Engineer: The target is a DUF4385 domain-containing protein from leotiomyceta, possibly just one domain of it, and the binder is a nanobody.

Target sequence: MPKKKQANSPESTGYTFNPSDFPTPALSDEALRMSYRIARGEQGVLTFEPYKSILLPHWRFKTVPIAENSSSILYEAFTHYVKAGDLVGADMARKFIQMGMTRAKRYANHKGGKKYDRSARELEKEGGKRVELPKSEEHAGREEKLRASEVFRELWRRCTGDERYVELKAEFVAEQKRWDGGSKD

Starting design: EVQLVESGGGLVQPGGSLRLSCAASGFDFDDYYMSWVRQAPGKGLEWIGRIQIDGFADYNPSLKSLVTISRDNSKNTLYLQMNSLRAEDTATYYCARESEDSFWSDRPNFYNMDYWGQGTTVTVSS

Here is the predicted structure of the unmutated complex.
């Protein structure tokens, strides 16, 4: 029986948030949890497994409807991780929301985003190349990307100001300080 | 045009504290990582630390106990709090905007700082 080749809408318009899609391995794996660094740049976020592979499929920002769906799923993941007490998952979800915000705004202000940064490989998995914006739609595409950035920004502010997240972050930093000092023994 | 203006420098006694400010204009301040850098007389540039758009800061390990970086995105202002100052902390202090290429790395390279203030001088002396 042949498989469908391709015919699917790329949007996750029927996706219902399912906590089992967002496991919490840092809760039971101390070495994994303590290997995470909050201050990492984008490279650190985009390479940190298994959380990158869990979250990246939900990260898209090409249009306002796509950004609304993506940011909503990532925010539900953030809330799930906060409730579970998994700072690593929560911070990773927040960072993906942050990157959605900054990347959408960068594309609004520059054709194709950064010409020299080939980390666009992650962006390419979403089916859109950075250079596919038409010139006559560049002005309308700019407004669309700015709105997409604003969608992410609203949820990013909620994540960053979340009281339980702030508490979890403080606890994580203290734990990591003890881990870094104790592991020398 | 991007502008960064440092202020708050001056003379301070050893053991004292000082808070520097950097007023930013001409760009969307809350979208950029920012750094503090200093240069002692006759010395090279020394990176003090960076702060991400969410307010999380990371520091040169040799200075971590002496400094705190913060930002107020509503005022487009970057801050450097310095405590327990010593004569060797005498320097010109610069704020710098990091280019977007720098967001990839855990630690900025000076060549990725695309705009610099003119600096403010701190002198630690009796």
């Amino acid at each position: 029986m042949p498989k469908k080749k391709q015919a699917n809408s790329p949007e996750s318009t029927g996706y219902t948030f399912n906590p089992s899609d967002f496991p919490t391995p840092a809760l039971s794996d101390e070495a994994l949890r303590m290997s995470y660094r909050i201050a990492r740049g984008e490279q650190g976020v985009l390479t940190f497994e298994p959380y990158k592979s869990i979250l990246l499929p939900h990260w898209r920002f090409k249009t306002v409807p796509i950004a609304e769906n993506s940011s909503s799923i990532l925010y539900e993941a953030f809330t799930h991780y906060v409730k579970a007490g998994d700072l690593v998952g929560a911070d990773m979800a927040r960072k993906f929301i942050q990157m959605g915000m900054t990347r959408a705004k960068r594309y609004a202000n520059h054709k194709g985003g950064k010409k020299y940064d080939r980390s666009a490989r992650e962006l390419e998995k979403e089916g859109g190349k950075r250079v596919e914006l038409p010139k006559s739609e560049e002005h309308a595409g700019r407004e669309e990307k700015l709105r997409a950035s604003e969608v992410f920004r609203e949820l990013w502010r909620r994540c960053t100001g979340d009281e339980r997240y702030v508490e979890l972050k403080a606890e994580f930093v203290a734990e990591q300080k003890r881990w870094d000092g104790g592991s020398k023994d | 045009e991007v502008q960064l203006v440092e202020s708050g420098g001056g003379l301070v006694q050893p053991g004292g504290s000082l808070r520097l400010s950097c007023a930013a204009s001409g760009f969307d301040f809350d979208d950029y990582y920012m750094s503090w850098v200093r240069q002692a007389p006759g010395k090279g540039l020394e990176w003090i630390g960076r702060i991400q758009i969410d307010g999380f800061a990371d520091y040169n390990p040799s200075l971590k106990s002496l400094v705190t970086i913060s930002r107020d995105n509503s005022k487009n202002t970057l801050y450097l709090q310095m405590n327990s100052l010593r004569a060797e902390d005498t320097a010109t202090y610069y704020c710098a905007r990091e280019s977007e290429d720098s967001f990839w790395s855990d630690r900025p390279n000076f060549y990725n700082m695309d705009y610099w203030g003119q600096g403010t001088t701190v002198t630690v002396s009796s």

Where is the site?

Analyst: It spans several helices and neighboring loops, with many arginines and lysines among a few hydrophobic residues. All structures and outcomes here come from computation, not from experiment. Numbering is sequential along each chain, with no antibody scheme, and mutations are always in the binder.

Engineer: Trial 1 makes D101M, W104N and S105Q in CDR3. What happens?

Analyst: The variant is predicted to bind more weakly, so the start remains the working design. W104 lies against target E42 and Q43 and hydrogen-bonds to Q43, while D101 and S105 make little contact. The variant has no reliable pose, but losing the large ring is a plausible cause.

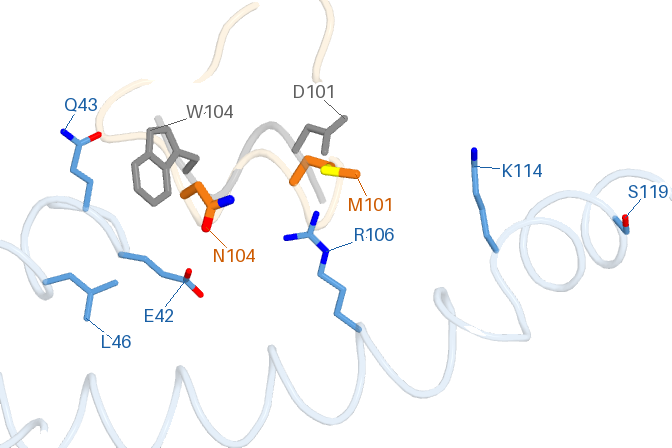
W104N and D101M near target E42, Q43 and R106, with old side chains gray, new ones orange and target residues blue. Dashes in these pictures mark polar contacts in a single prediction; the description keeps to bonds found in a majority of the models.

Engineer: What about D106P with Y111G?

Analyst: That pair is computed to be unfavorable. D106 forms a salt bridge with target R40 and a hydrogen bond to the backbone of target G41, and proline can supply neither. Y111 has no stable contact. The variant's placement is uncertain, so this explanation is tentative.

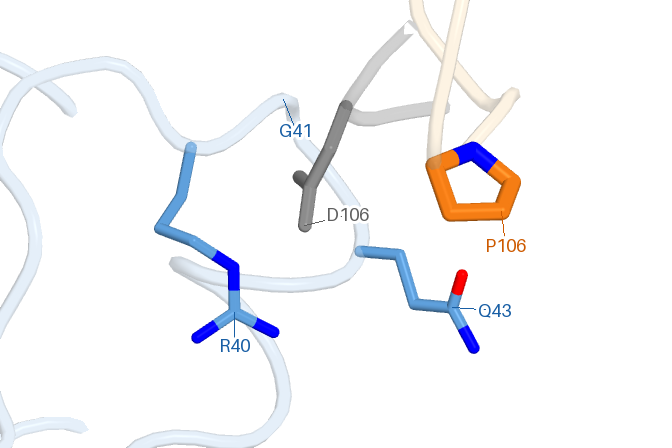
D106P overlaid on the earlier pose, beside target R40, G41 and Q43.

Engineer: And D58W with W104L?

Analyst: They are predicted to be damaging. D58, in CDR2, rests against target A39, where tryptophan may be too bulky, and leucine offers less surface than W104. Without a dependable model of the complex, either could be responsible.

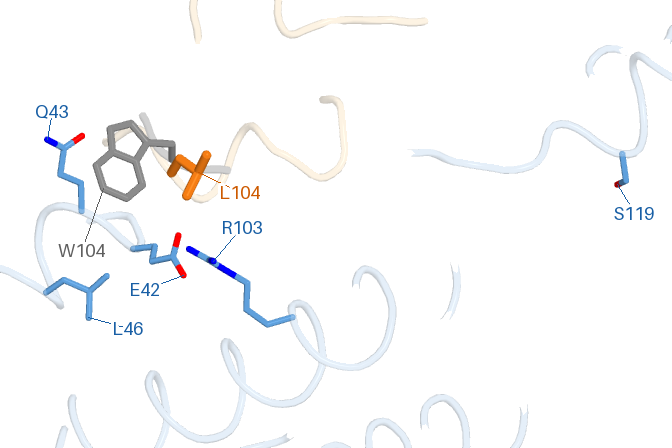
W104L beside target E42, Q43 and L46.

Engineer: Trial 4 pairs D30E with N109S.

Analyst: This variant is predicted to bind more tightly and becomes the working design. Residue 30, in CDR1, only grazes target R153 before and after. In CDR3, S109 gains a hydrogen bond to target E124, where asparagine had no regular partner. That may help, though neither mutation is tested alone.

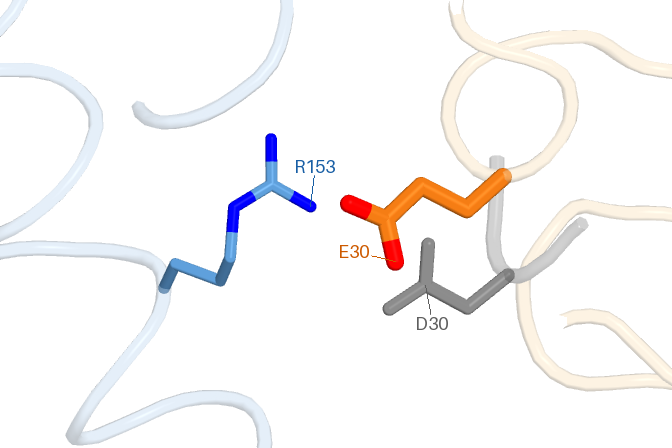
D30E beside target R153.

Engineer: How do D28Q, F56W and F103N fare?

Analyst: Together they are predicted to be advantageous, and all three carry forward. W56 keeps the packing against target I38, A39 and K169 and also reaches V173, perhaps burying more hydrophobic surface. N103 preserves the backbone hydrogen bond and packing with target E42. Meanwhile, residue 28 trades its salt bridge with target K105 for a hydrogen bond, and binder Q52 loses its bond to target K95.

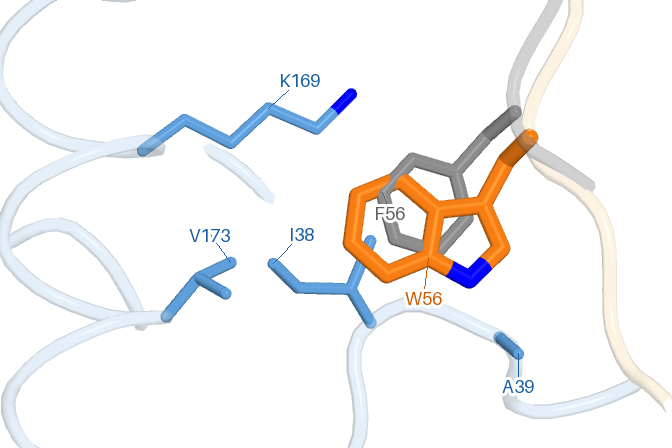
F56W among target I38, A39, K169 and V173.

Engineer: Trial 6 brings Q28Y, I53F and D114Y.

Analyst: Predicted binding is much weaker, and the set is dropped. I53 nestles against target Q98 and W156, where phenylalanine might not fit, and tyrosine may disrupt Q28's bond to target K105. D114 has no lasting contact. The new contacts cannot be modelled with confidence.

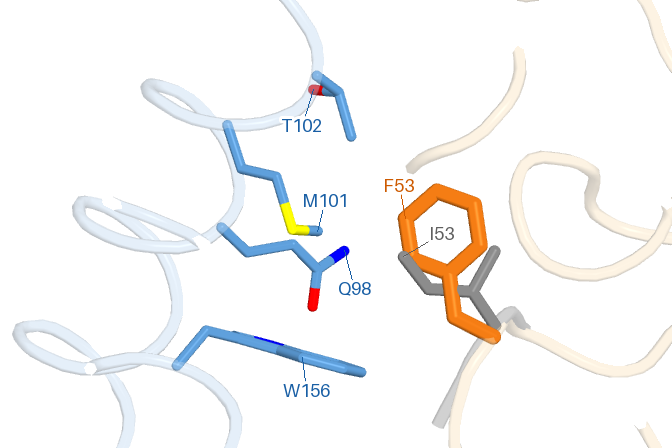
I53F overlaid on the earlier pose, among target Q98, M101, T102 and W156.

Engineer: What do E100A and W104T do?

Analyst: They are computed to be strongly unfavorable, with no trustworthy pose. In the working design, W104 pairs its backbone with target E42 and Q43 and packs against both, plus target L46. Threonine could cover little of that patch. E100's hydrogen bond to target R106 uses its backbone, which alanine could in principle preserve.

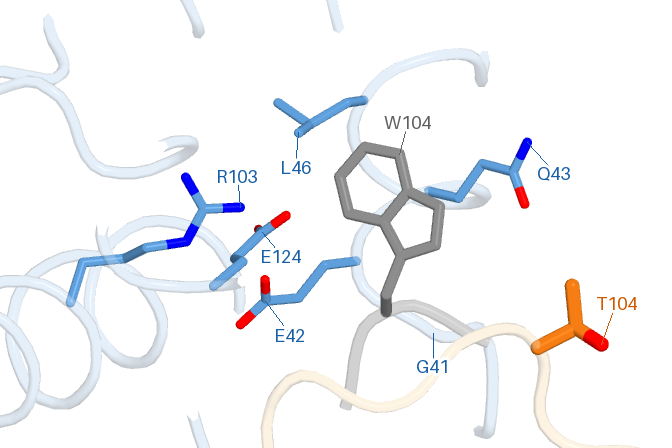
W104T overlaid on the earlier pose, near target E42, Q43 and L46.

Engineer: Trial 8 makes I53L and W56F, both in CDR2.

Analyst: The pair is computed to be favorable and joins the working design. Leucine meets target Q98 and W156 as isoleucine did, while F56 keeps target I38, A39 and V173 but loses K169. Elsewhere, binder E30 gains salt bridges to target R153 and R157, and binder D58 settles against target A39. The benefit may come from how the surrounding loops sit.

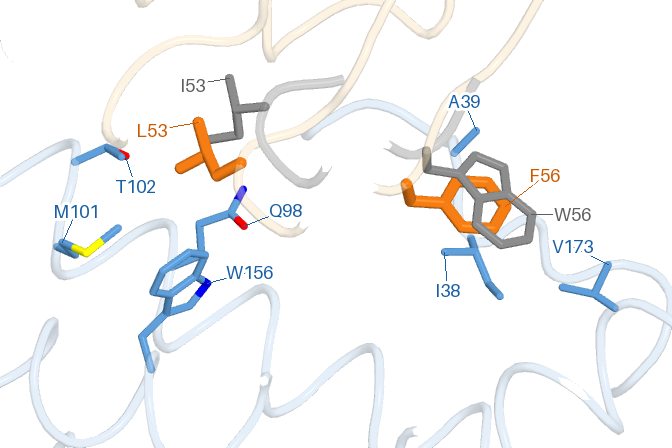
W56F and I53L with target I38, A39, Q98, W156 and V173.

Engineer: What follows from L53I, N103F and D106P?

Analyst: The variant is predicted to bind far more weakly and cannot be placed reliably. Two mutations restore residues that earlier designs accommodated, so suspicion falls on proline, without proof. It removes the side chain that bonds to the backbone of target G41 and may distort CDR3.

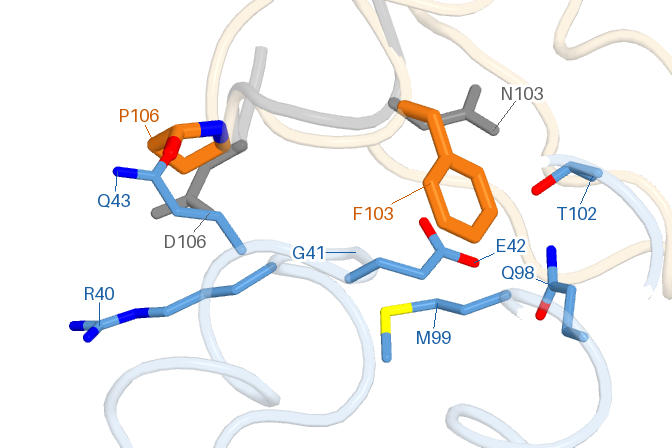
N103F and D106P near target R40, G41, E42 and Q43.

Engineer: And Q28D with R97K?

Analyst: Tighter binding is predicted, and both are kept. D28 turns the hydrogen bond with target K105 back into a salt bridge, which suits this basic patch. Residue 97 remains a positive charge near target K115. Binder N103 gains a hydrogen bond to target E42, while binder E30 loses its bridge to target R157. The restored charge pair is a reasonable explanation, but is not isolated.

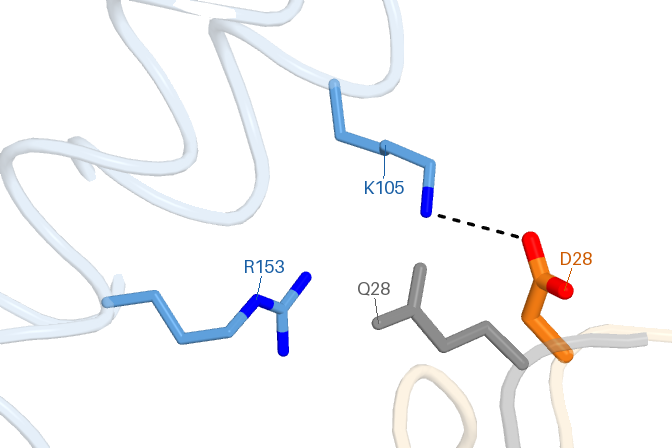
Q28D beside target K105 and R153.

Engineer: Trial 11 combines Y33V, E100R and Y115F.

Analyst: These are predicted to be severely damaging. Y33 hydrogen-bonds to target Q98, which valine's side chain cannot do. E100 lies against target R106 and K115, where arginine would probably be repelled. Y115 only brushes target E132. No dependable pose emerges to check these inferences.

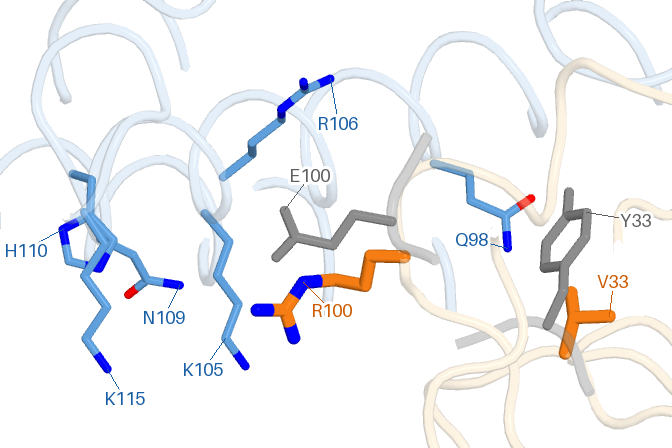
E100R and Y33V near target Q98, R106 and K115.

Engineer: How about D31A and S109P?

Analyst: That variant is predicted to bind more weakly. D31 bridges to both target K105 and R153, whereas alanine merely touches K105. Residue 109 has no consistent contact either way. Binder D28 picks up target R153, but binder Y33, D54 and D58 each lose a contact, so the rearrangement apparently fails to compensate.

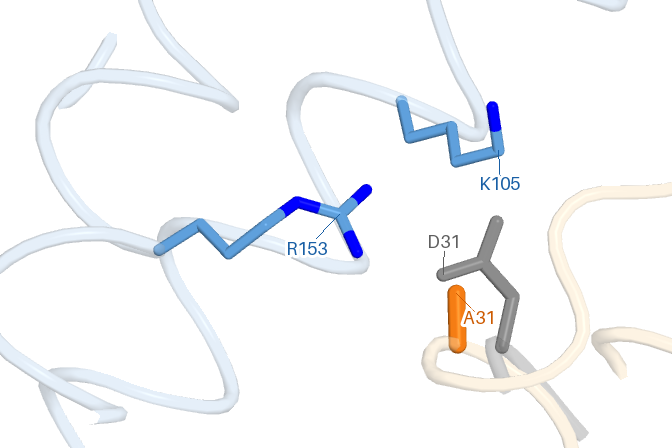
D31A beside target K105 and R153.

Engineer: Trial 13 has F56Y with W104T.

Analyst: The combination is computed to be highly unfavorable. T104 holds none of tryptophan's contacts with target E42, Q43, L46 and R121, and the binder shifts position. Y56 keeps target I38 but exchanges A39 for K169, and binder N103 loses a hydrogen bond to target E42. This suggests that the tryptophan anchors CDR3.

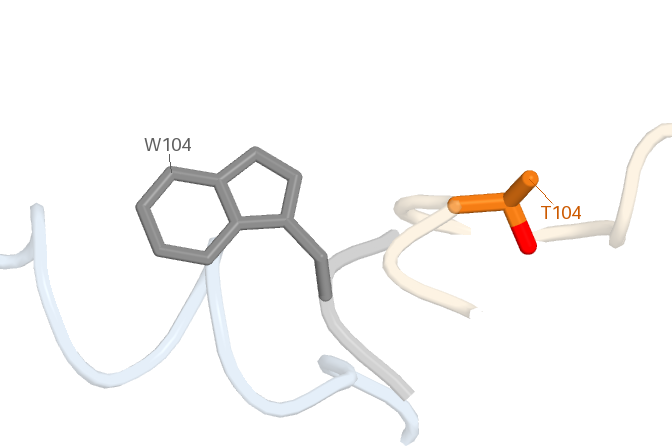
W104T, with the old binder overlaid on the new pose and no target residue near enough to draw.

Engineer: What about W104F with Y111D?

Analyst: Weaker binding is predicted. Phenylalanine preserves the backbone bonds and packing with target E42 and Q43 but no longer reaches L46 or R121. Residue 111 loses a glancing contact with target G128, while binder E100 gains a hydrogen bond to target N109. A smaller ring seems to do only part of tryptophan's job.

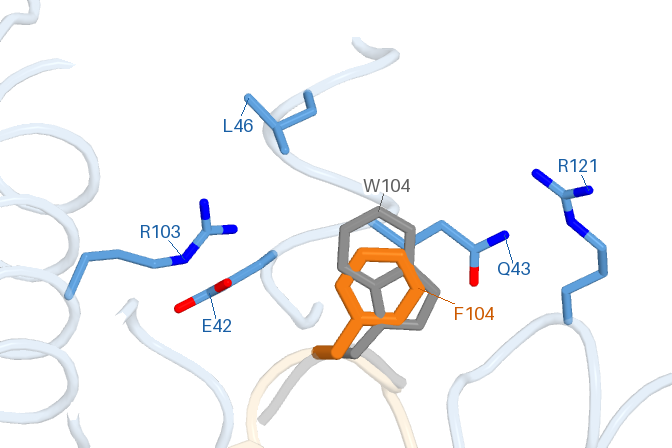
W104F among target E42, Q43, L46 and R121.

Engineer: And D101N with D106S?

Analyst: They are predicted to be very damaging. D101 forms a salt bridge with target R130 and a hydrogen bond to the backbone of target A120, and asparagine keeps neither despite its similar shape. S106 loses the bond to target G41, and binder W104 slips off target R121. One or both aspartates probably help seat the loop.

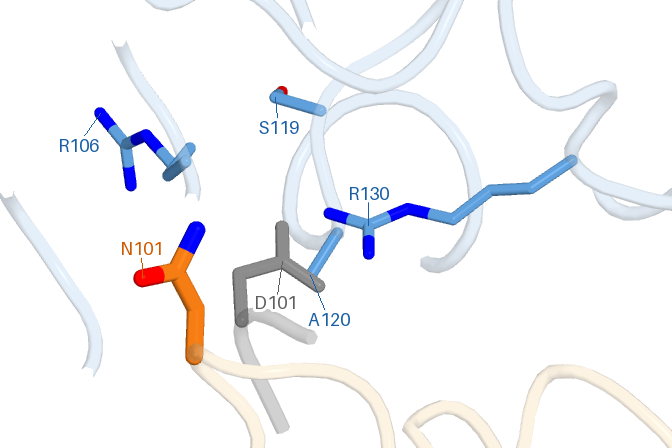
D101N near target R106, S119, A120 and R130.

Engineer: Trial 16 pairs L53I with W104F.

Analyst: This variant is predicted to bind much more weakly. F104 retains its backbone bonds but packs only against target Q43. I53 still meets target Q98 and W156, though its neighbor D54 loses target T160. The drop exceeds that in trial 14, hinting that leucine's shape matters, but the two variants also differ at binder position 111.

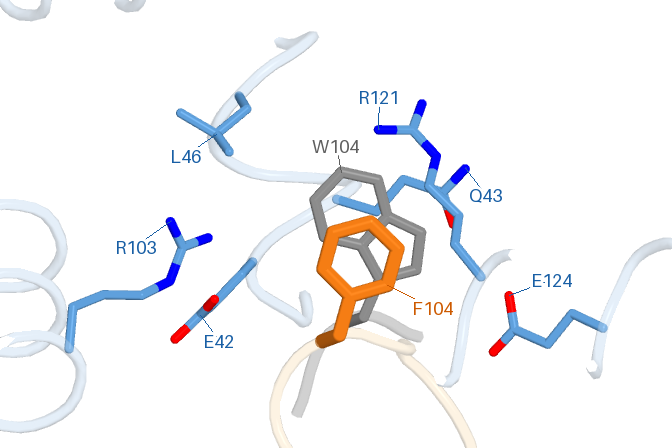
W104F with target E42, Q43, L46, R121 and E124.

Engineer: What do F56M, W104R and N112Y give?

Analyst: The result is computed to be strongly unfavorable, with no clear binding pose. It removes the ring lying on target I38 and A39 and replaces tryptophan with a positive charge near target R121, either of which could hurt. N112 only skims target A120 and R130.

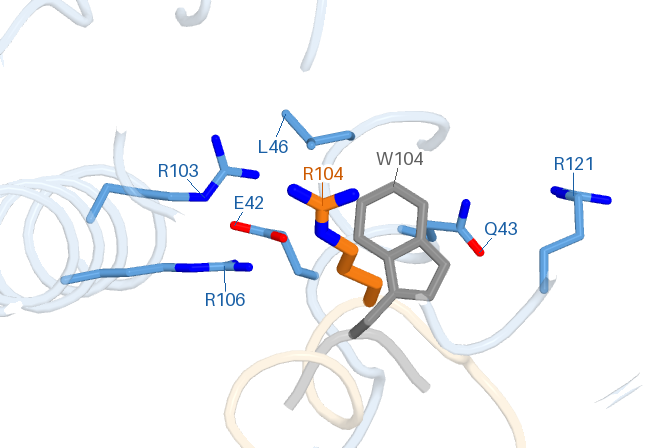
W104R near target E42, Q43, L46 and R121.

Engineer: And D31K with D101S?

Analyst: Far weaker binding is predicted. Lysine puts a positive charge where D31 pairs with target K105 and R153, and serine cannot replace D101's salt bridge to target R130. Poorer charge matching is the likely cause, although the variant's placement is unresolved.

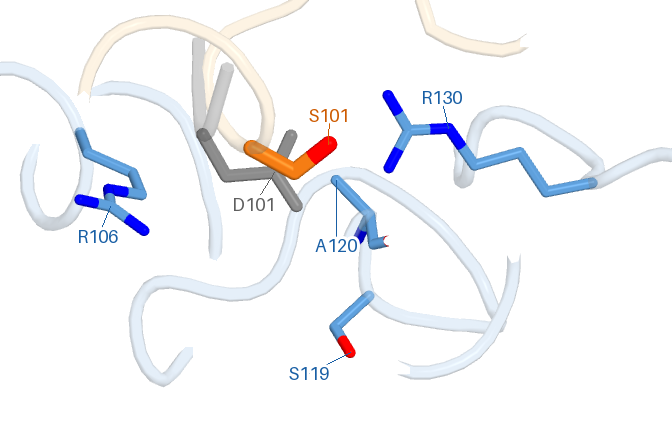
D101S overlaid on the earlier pose, near target R106, A120 and R130.

Engineer: Which design comes out best overall?

Analyst: The working design from trial 10, which is predicted to bind far more tightly than the start and has a confidently modelled interface. It carries D30E, I53L, R97K, F103N and N109S.

Final design: EVQLVESGGGLVQPGGSLRLSCAASGFDFEDYYMSWVRQAPGKGLEWIGRIQLDGFADYNPSLKSLVTISRDNSKNTLYLQMNSLRAEDTATYYCAKESEDSNWSDRPSFYNMDYWGQGTTVTVSS

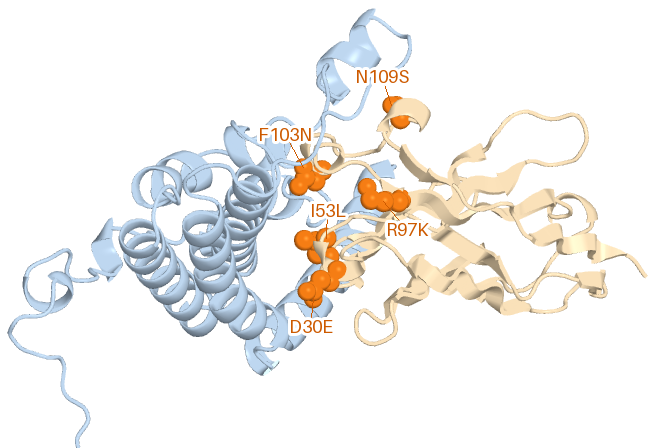
The whole final complex, with the target pale blue, the binder pale orange and side chains that differ from the start as orange spheres.

Engineer: So what does this target want from a binder?

Analyst: The predictions favor acidic side chains facing its basic surface: D28 and D31 at target K105, D31 also at R153, D54 at target R94 and K169, and D101 at target R130. They favor tryptophan at 104, covering target E42, Q43, L46 and R121 while the loop's backbone pairs with the target's. In CDR2, they favor leucine at 53 against target Q98 and W156, and an aromatic ring at 56 over target I38 and A39. Polar Y33, N103 and D106 add hydrogen bonds to target Q98, E42 and G41, respectively.

Since the mutations come in groups, individual preferences remain inferences. On that basis, avoid replacing W104, putting proline at 106, neutralizing D31 or D101, or placing positive charges at 31 or 100.